# Side-chain changes in a nanobody designed against a DUF2132 protein

The starting design is a nanobody (VHH) modelled against a largely helical surface of a DUF2132 domain-containing protein from Pseudomonadota. All structures and binding outcomes here are computed predictions, with no measurements behind them.

Target: MNQTSKDPLHGKKLADILDELLDYYGGFDGLSREVDIRCFCIDPSVKSSLKFLRTTPWAREKVESLYLYVLRQKAKAAKQAALESENE

Starting design: QVQLVESGGGPVEAGGSLRLSCAASGRTGSIFNLAWFRQAPGKEREFLSVLRLVVRGISIADSVKGRFTMSRDPAKITVYLQMNGLKPEDTAVYYCAAATRFIPGGGYRPSDYDDWGQGTQVTVSS

Co-folded model of the target and the binder:
């Protein structure tokens, strides 16, 4: 079980990352406000975005960095919710 | 590699305003952060503001909050520092800096940045 030792995204598909980000930010409108990648602003689609990300290393790095941030935010929110439950 | 050019500095009277510009060129798509720092004579570089382009947001140093604001031209990688209510203690060389990687902690230290402009002098007379 070696999920986070050197590459926390090992085995994670880029399409799944993009889908989770779109869900978290409420579509391409929300996603484009959070990360500076032009293909999310201009006629965006899942297909065109994946094509661009697979061929553009800096853009993939921005998306993966944002995804790691989102994972940390979800974990922080879950911890906060658990603490509030215990205080009731 | 990113090249940065600051402009808009110069002499200004106390209480006055200046708007600094930083134009980025080169591999600008790879920029994660653009920041303003300043360095007064005999002092270390001081953080002023940062625009983050991943987890987009702007942070301003408490020491200049309310007087300085940072903005970006939406059509290109040019950032601005609007400086109002200038004081003699604002006299410094003002630098633009870029990071091309994600910076945990927000990008407040000079060591977070790899690409720097040459700086523009701001001199505030009393």
């Amino acid at each position: 079980m070696n999920q986070t030792s050197k590459d926390p995204l090992h085995g994670k598909k880029l399409a799944d990352i993009l889908d989770e980000l779109l869900d978290y930010y409420g579509g391409f409108d929300g996603l484009s406000r959070e990360v500076d990648i032009r293909c999310f602003c201009i006629d965006p689609s899942v297909k065109s975005s994946l094509k661009f990300l697979r061929t553009t290393p800096w853009a993939r790095e921005k998306v993966e960095s944002l995804y790691l941030y989102v994972l940390r935010q979800k974990a922080k929110a879950a911890k906060q919710a658990a603490l509030e439950s215990e205080n009731e | 590699q990113v090249q940065l050019v600051e402009s808009g500095g110069g002499p200004v009277e106390a209480g006055g305003s200046l708007r600094l510009s930083c134009a980025a060129s080169g591999r600008t798509g790879s920029i994660f952060n653009l920041a303003w720092f300043r360095q007064a004579p005999g002092k270390e570089r001081e953080f002023l503001s940062v625009l983050r382009l991943v987890v987009r947001g702007i942070s301003i140093a408490d020491s200049v909050k309310g007087r300085f604001t940072m903005s970006r031209d939406p059509a290109k990688i040019t950032v601005y520092l609007q400086m109002n209510g200038l004081k003699p203690e604002d006299t410094a060389v003002y630098y633009c800096a870029a990071a091309t990687r994600f910076i945990p902690g927000g990008g407040y230290r000079p060591s977070d940045y790899d690409d720097w402009g040459q700086g523009t002098q701001v001199t505030v007379s009393s």

Numbering runs sequentially along each chain and follows no antibody scheme. In the binder's CDR1, the backbones of Gly29 and Ile31 hydrogen-bond to target Lys62, Ser30 rests on target Trp58, and Phe32 lies against target Glu61 and Lys62. CDR2, from Leu53 to Arg56, pairs its backbone with that of target Glu34 and Asp36, while its valines reach target Val35, Lys62, Leu66 and Tyr69. Binder Arg56 and framework Arg72 form salt bridges with target Asp36, and CDR3 places Phe102 on target Ser65.

Each trial alters the best design so far, called the template, and is compared with it.

## 1. Val55Ile

Val55Ile, in CDR2, is expected to weaken the complex. Like valine, isoleucine makes a backbone hydrogen bond with target Glu34 and sits against target Tyr69. These unchanged contacts do not explain the loss, although the extra carbon may fit less comfortably.

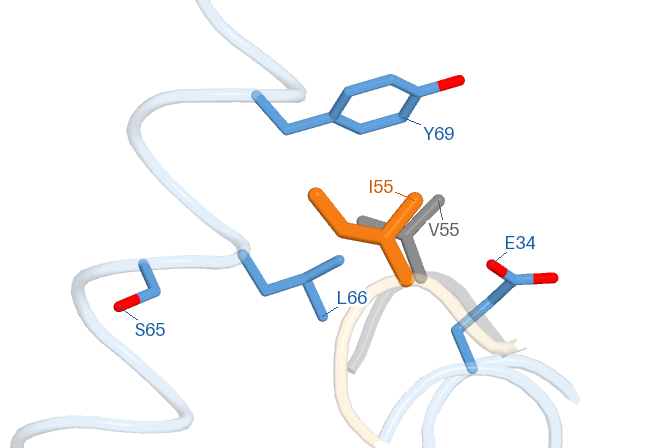
Val55Ile, with the old side chain in gray, the new one in orange, and target Glu34, Ser65, Leu66 and Tyr69 in blue. The close-ups each come from a single predicted structure, whose polar contacts are dashed; the text follows the consensus of the predictions, so the two can differ.

## 2. Val55Thr

Variant Val55Thr is predicted to be a severely compromised binder. It cannot be placed reliably on the target, so its contacts are unknown. Threonine keeps valine's shape but exchanges a methyl for a hydroxyl, which suggests that the spot beside target Tyr69 favors a nonpolar group.

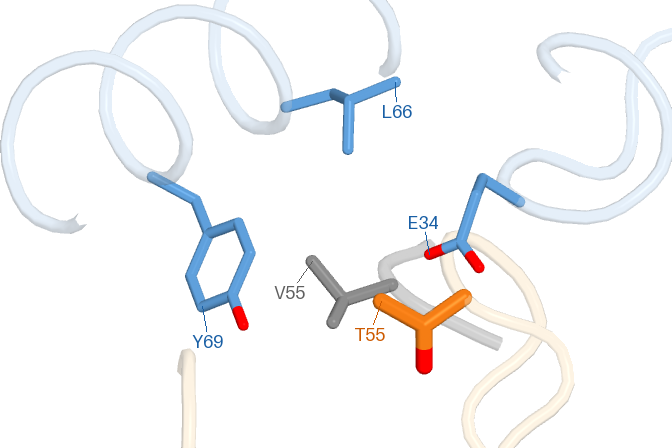
Val55Thr laid onto the template's pose, with target Glu34, Leu66 and Tyr69.

## 3. Val55Leu

For this complex, Val55Leu is computed to be an affinity-reducing change. Leucine keeps the contacts with target Glu34 and Tyr69 and also reaches target Leu66. Elsewhere, binder Arg56 gains a hydrogen bond to the target Val35 backbone, and binder Phe102 meets target Tyr69. The added contacts leave the loss unexplained, though compact valine may simply fit best. Val55 stays.

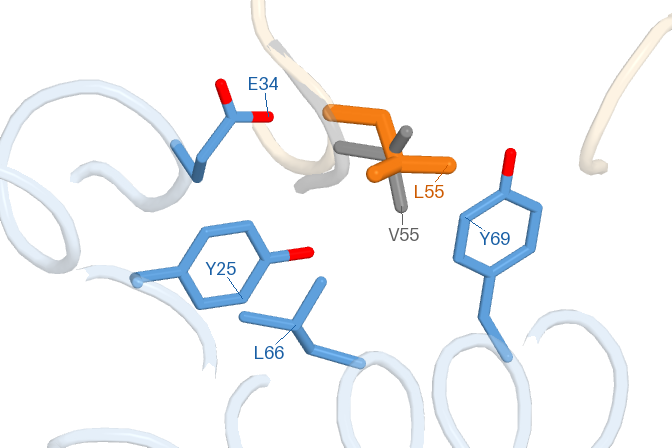
Val55Leu with target Tyr25, Glu34, Leu66 and Tyr69.

## 4. Phe102Val

For Phe102Val, in CDR3, the prediction is greatly weakened binding. Phenylalanine covers target Ser65 in the template, whereas the variant has no dependable modelled position. Valine is probably too short to replace the broad ring against this helix.

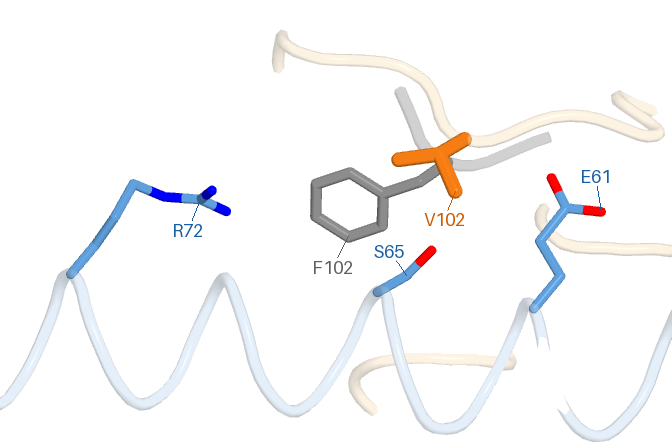
Phe102Val overlaid on the template's pose, with target Glu61, Ser65 and Arg72.

## 5. Gly29Asn

What Gly29Asn does is boost predicted binding. This CDR1 position keeps its backbone hydrogen bond to target Lys62 and now has a side chain to lay against target Trp58. Binder Ser30 gives up its own contact with that ring, while binder Phe32 gains one with target Ser65. Better coverage of the tryptophan plausibly accounts for the gain. The variant becomes the template.

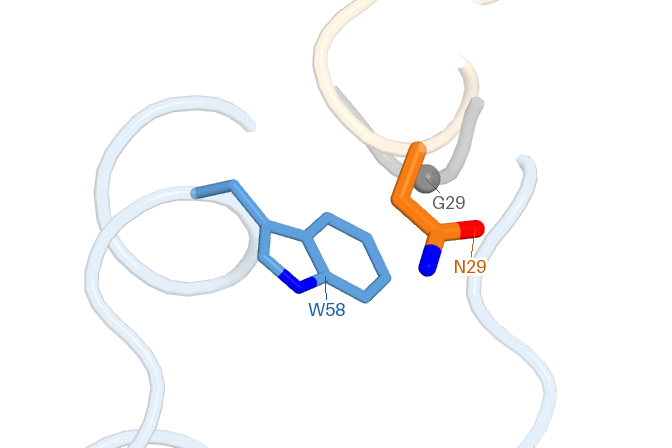
Gly29Asn beside target Trp58.

## 6. Phe32His

With Phe32His installed, the nanobody is expected to be a far inferior binder. In the template, this CDR1 ring spans target Glu61, Lys62 and Ser65, but histidine yields no trustworthy bound arrangement. The smaller, more polar ring may be a poor partner for the hydrocarbon stems of the glutamate and lysine.

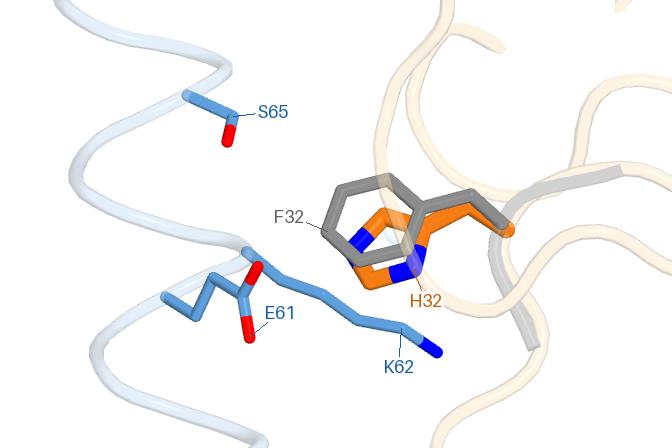
Phe32His laid onto the template's pose, with target Glu61, Lys62 and Ser65.

## 7. Arg101Gln

Arg101Gln, in CDR3, is expected to weaken the complex. Arginine only grazes target Glu61, and glutamine makes no consistent contact with the target. Because opposite charges attract without close packing, the loss may reflect removal of a positive charge near that glutamate.

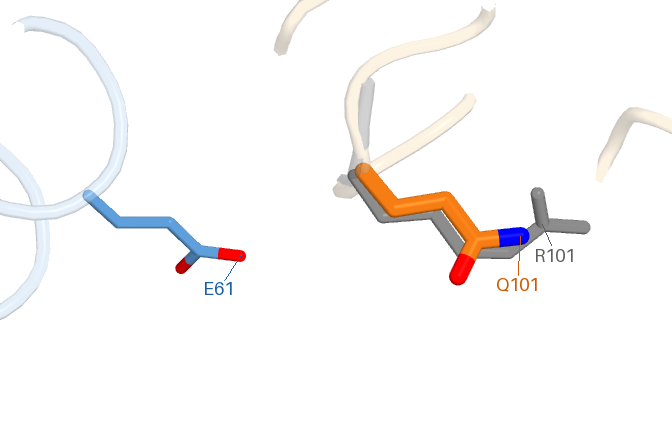
Arg101Gln with target Glu61.

## 8. Val54Gln

Variant Val54Gln behaves in the prediction as a much poorer binder. The template's CDR2 valine nestles against target Lys62 and Leu66, while the variant's placement is uncertain. A longer, polar amide probably suits this patch badly, since a leucine side chain offers no hydrogen bonds to replace those lost with water.

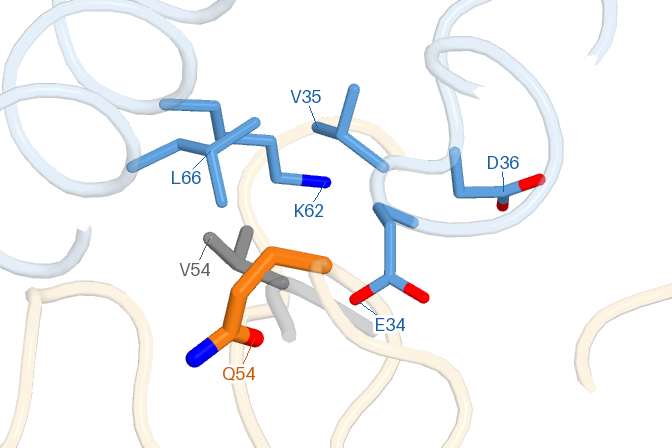
Val54Gln overlaid on the template's pose, with target Glu34, Val35, Asp36, Lys62 and Leu66.

## 9. Phe32Trp

For the bound nanobody, Phe32Trp is a change that sharply reduces predicted affinity. No convincing complex emerges to show whether the packing against target Glu61, Lys62 and Ser65 survives. Taken with histidine, the bulkier tryptophan suggests that aromatic character is not enough, and that ring size and polarity both matter.

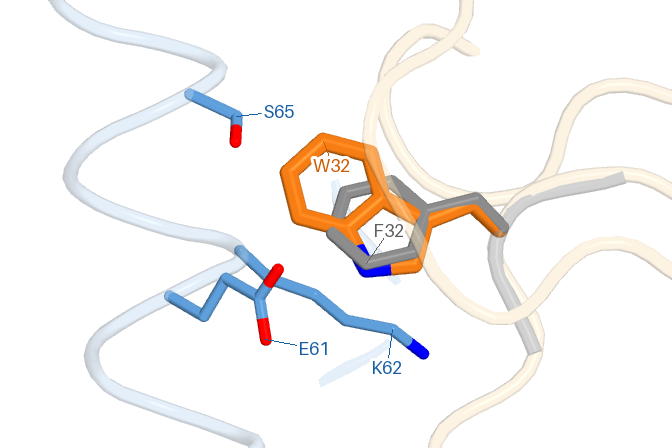
Phe32Trp laid onto the template's pose, with target Glu61, Lys62 and Ser65.

## 10. Thr100Asn

For Thr100Asn, in CDR3, computed binding is weaker than the template's. Both residues merely brush target Glu61, but binder Arg56 loses a hydrogen bond to the backbone of target Ser32. The effect may be indirect, through loop shape, as the local contacts do not explain it.

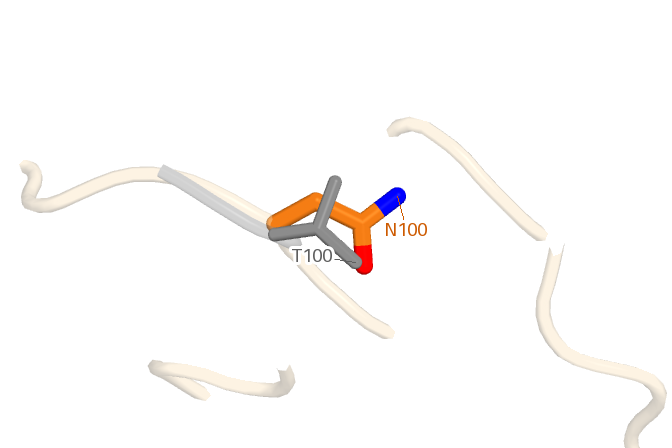
Thr100Asn, with no target residue near enough to be drawn.

## 11. Leu53Tyr

Leu53Tyr, in CDR2, essentially leaves predicted binding as it was. Leucine's backbone hydrogen bond with target Asp36 gives way to glancing contacts with target Glu34, Val35, Asp36 and Lys62. Either these compensate or the bond contributes little. The template keeps Leu53.

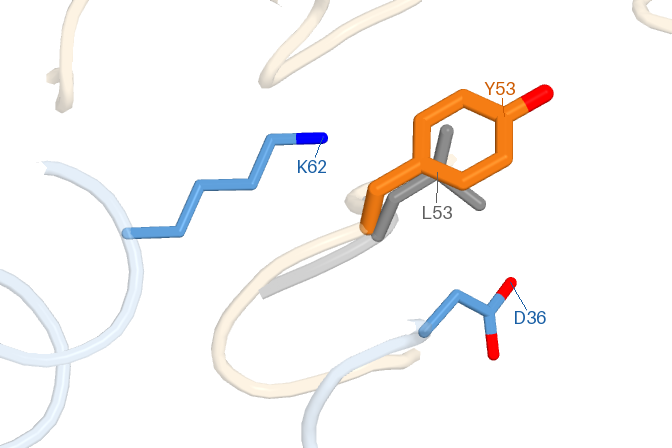
Leu53Tyr with target Asp36 and Lys62.

## 12. Asn29His

With Asn29His installed, the nanobody is predicted to be a roughly equivalent binder. Histidine preserves both the packing against target Trp58 and the backbone hydrogen bond to target Lys62, so an amide and a small ring appear to serve alike. Asn29 is retained.

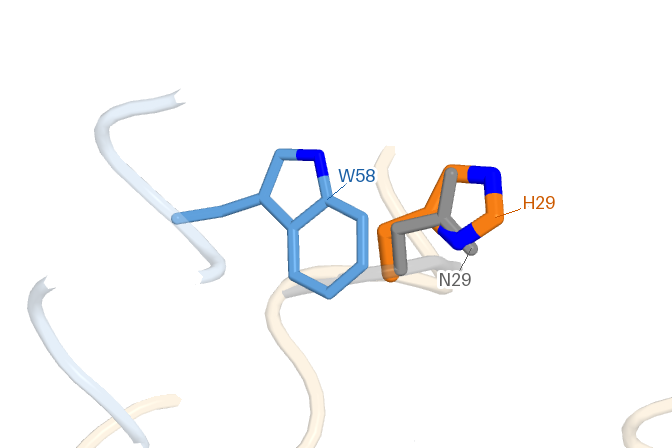
Asn29His beside target Trp58.

## 13. Phe32Gln

Phe32Gln is expected to weaken the complex greatly. The ring that covers target Glu61, Lys62 and Ser65 is gone, and the variant has no well-defined binding position. Glutamine is flexible and polar, so the result supports the inference that this site needs phenylalanine's particular shape and nonpolar face.

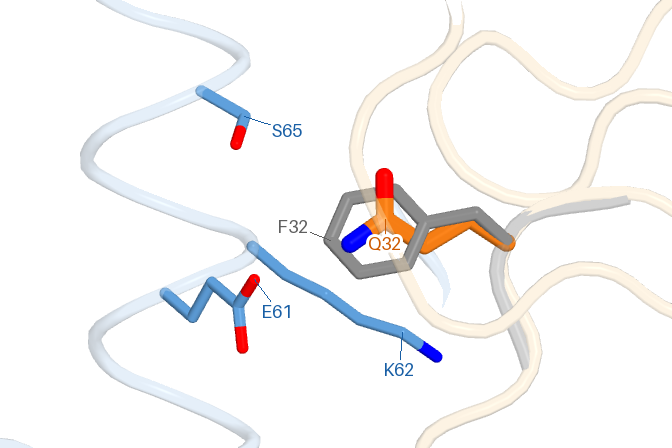
Phe32Gln overlaid on the template's pose, with target Glu61, Lys62 and Ser65.

## 14. Arg56Gln

Variant Arg56Gln, in CDR2, is modelled as an improved binder. Arginine hydrogen-bonds to the target backbone from Ser32 through Val35, lies against target Arg33, Glu34 and Asp36, and forms a salt bridge with that aspartate. Glutamine retains only the bonds to the Arg33 and Glu34 backbones and the packing against Glu34, and it adds packing against target Val35.

The contacts alone do not explain the gain. A shorter, neutral side chain may cost less to order and remove from water, particularly beside positively charged target Arg33. This variant, carrying Asn29 and Gln56, becomes the template.

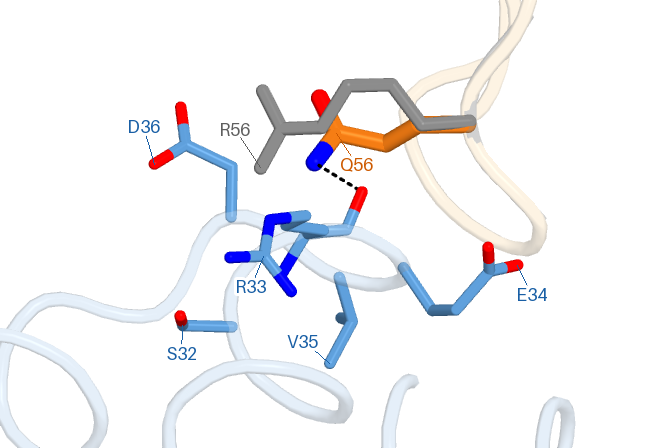
Arg56Gln with target Ser32, Arg33, Glu34, Val35 and Asp36.

## 15. Asn29Asp

In this complex, Asn29Asp is predicted to be a strongly affinity-reducing change. Asparagine engages target Trp58 and Lys62, whereas the aspartate variant cannot be positioned with confidence. Since the side chains are nearly identical in shape, charge is the likely cause. A carboxylate may be unfavorable against the tryptophan ring, about a helical turn from target Glu61.

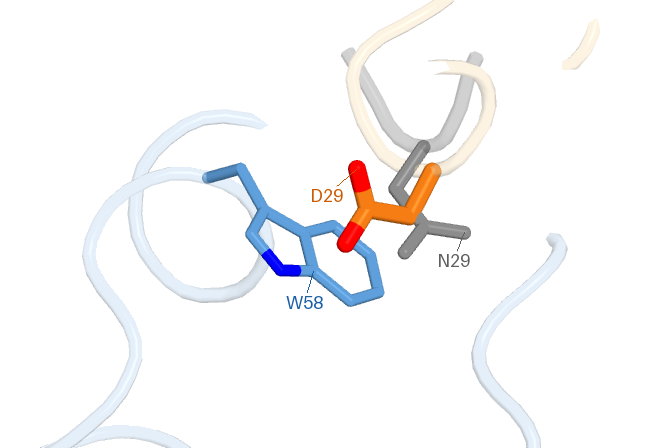
Asn29Asp beside target Trp58.

## 16. Phe102Pro

For Phe102Pro, the computed outcome is far weaker binding. In the current template, phenylalanine lies across target Ser65 and Tyr69, while proline gives no reliable bound structure. Like valine, proline lacks the ring's reach, and it may also distort the CDR3 backbone. Phe102 stays.

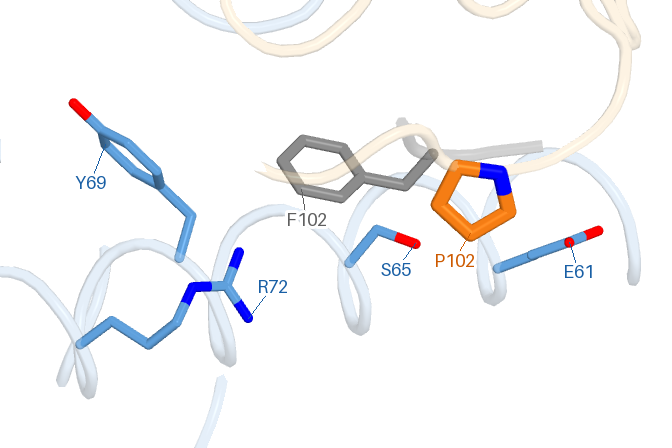
Phe102Pro laid onto the template's pose, with target Glu61, Ser65, Tyr69 and Arg72.

## The final design and the target's preferences

The best design is Gly29Asn + Arg56Gln. It is predicted to bind far better than the starting design, and its interface is modelled with confidence.

Final design: QVQLVESGGGPVEAGGSLRLSCAASGRTNSIFNLAWFRQAPGKEREFLSVLRLVVQGISIADSVKGRFTMSRDPAKITVYLQMNGLKPEDTAVYYCAAATRFIPGGGYRPSDYDDWGQGTQVTVSS

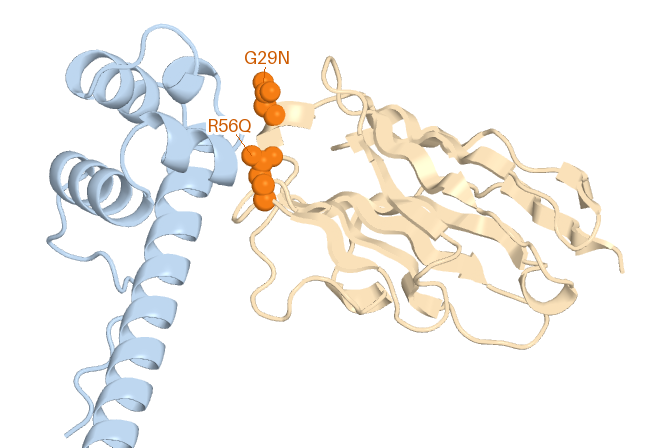
The whole final complex, with the target in pale blue, the binder in pale orange, and the side chains changed by Gly29Asn + Arg56Gln as orange spheres.

Along the target's helical face from Trp58 to Tyr69, the predictions favor closely fitted, mostly nonpolar side chains. Binder Phe32 covers target Glu61, Lys62 and Ser65, and binder Phe102 covers target Ser65 and Tyr69. Binder Val54 meets target Lys62 and Leu66, and binder Val55 meets target Tyr69. Against target Trp58, binder position 29 does best with asparagine or histidine, while its backbone and that of binder Ile31 hold target Lys62.

Along target Arg33 to Asp36, the favored design pairs the backbones of its Val55 and Gln56 with target Glu34, and neutral glutamine is preferred to arginine at position 56. Framework Arg72 keeps its salt bridge to target Asp36, although no trial tests its importance. Binder position 53 accepts leucine or tyrosine.

In the binder, the predictions argue against polar residues at 54 or 55, extra bulk at 55, negative charge at 29, and replacement of Phe32 or Phe102. They also favor keeping Thr100 and Arg101, even though both make only slight contact with the target.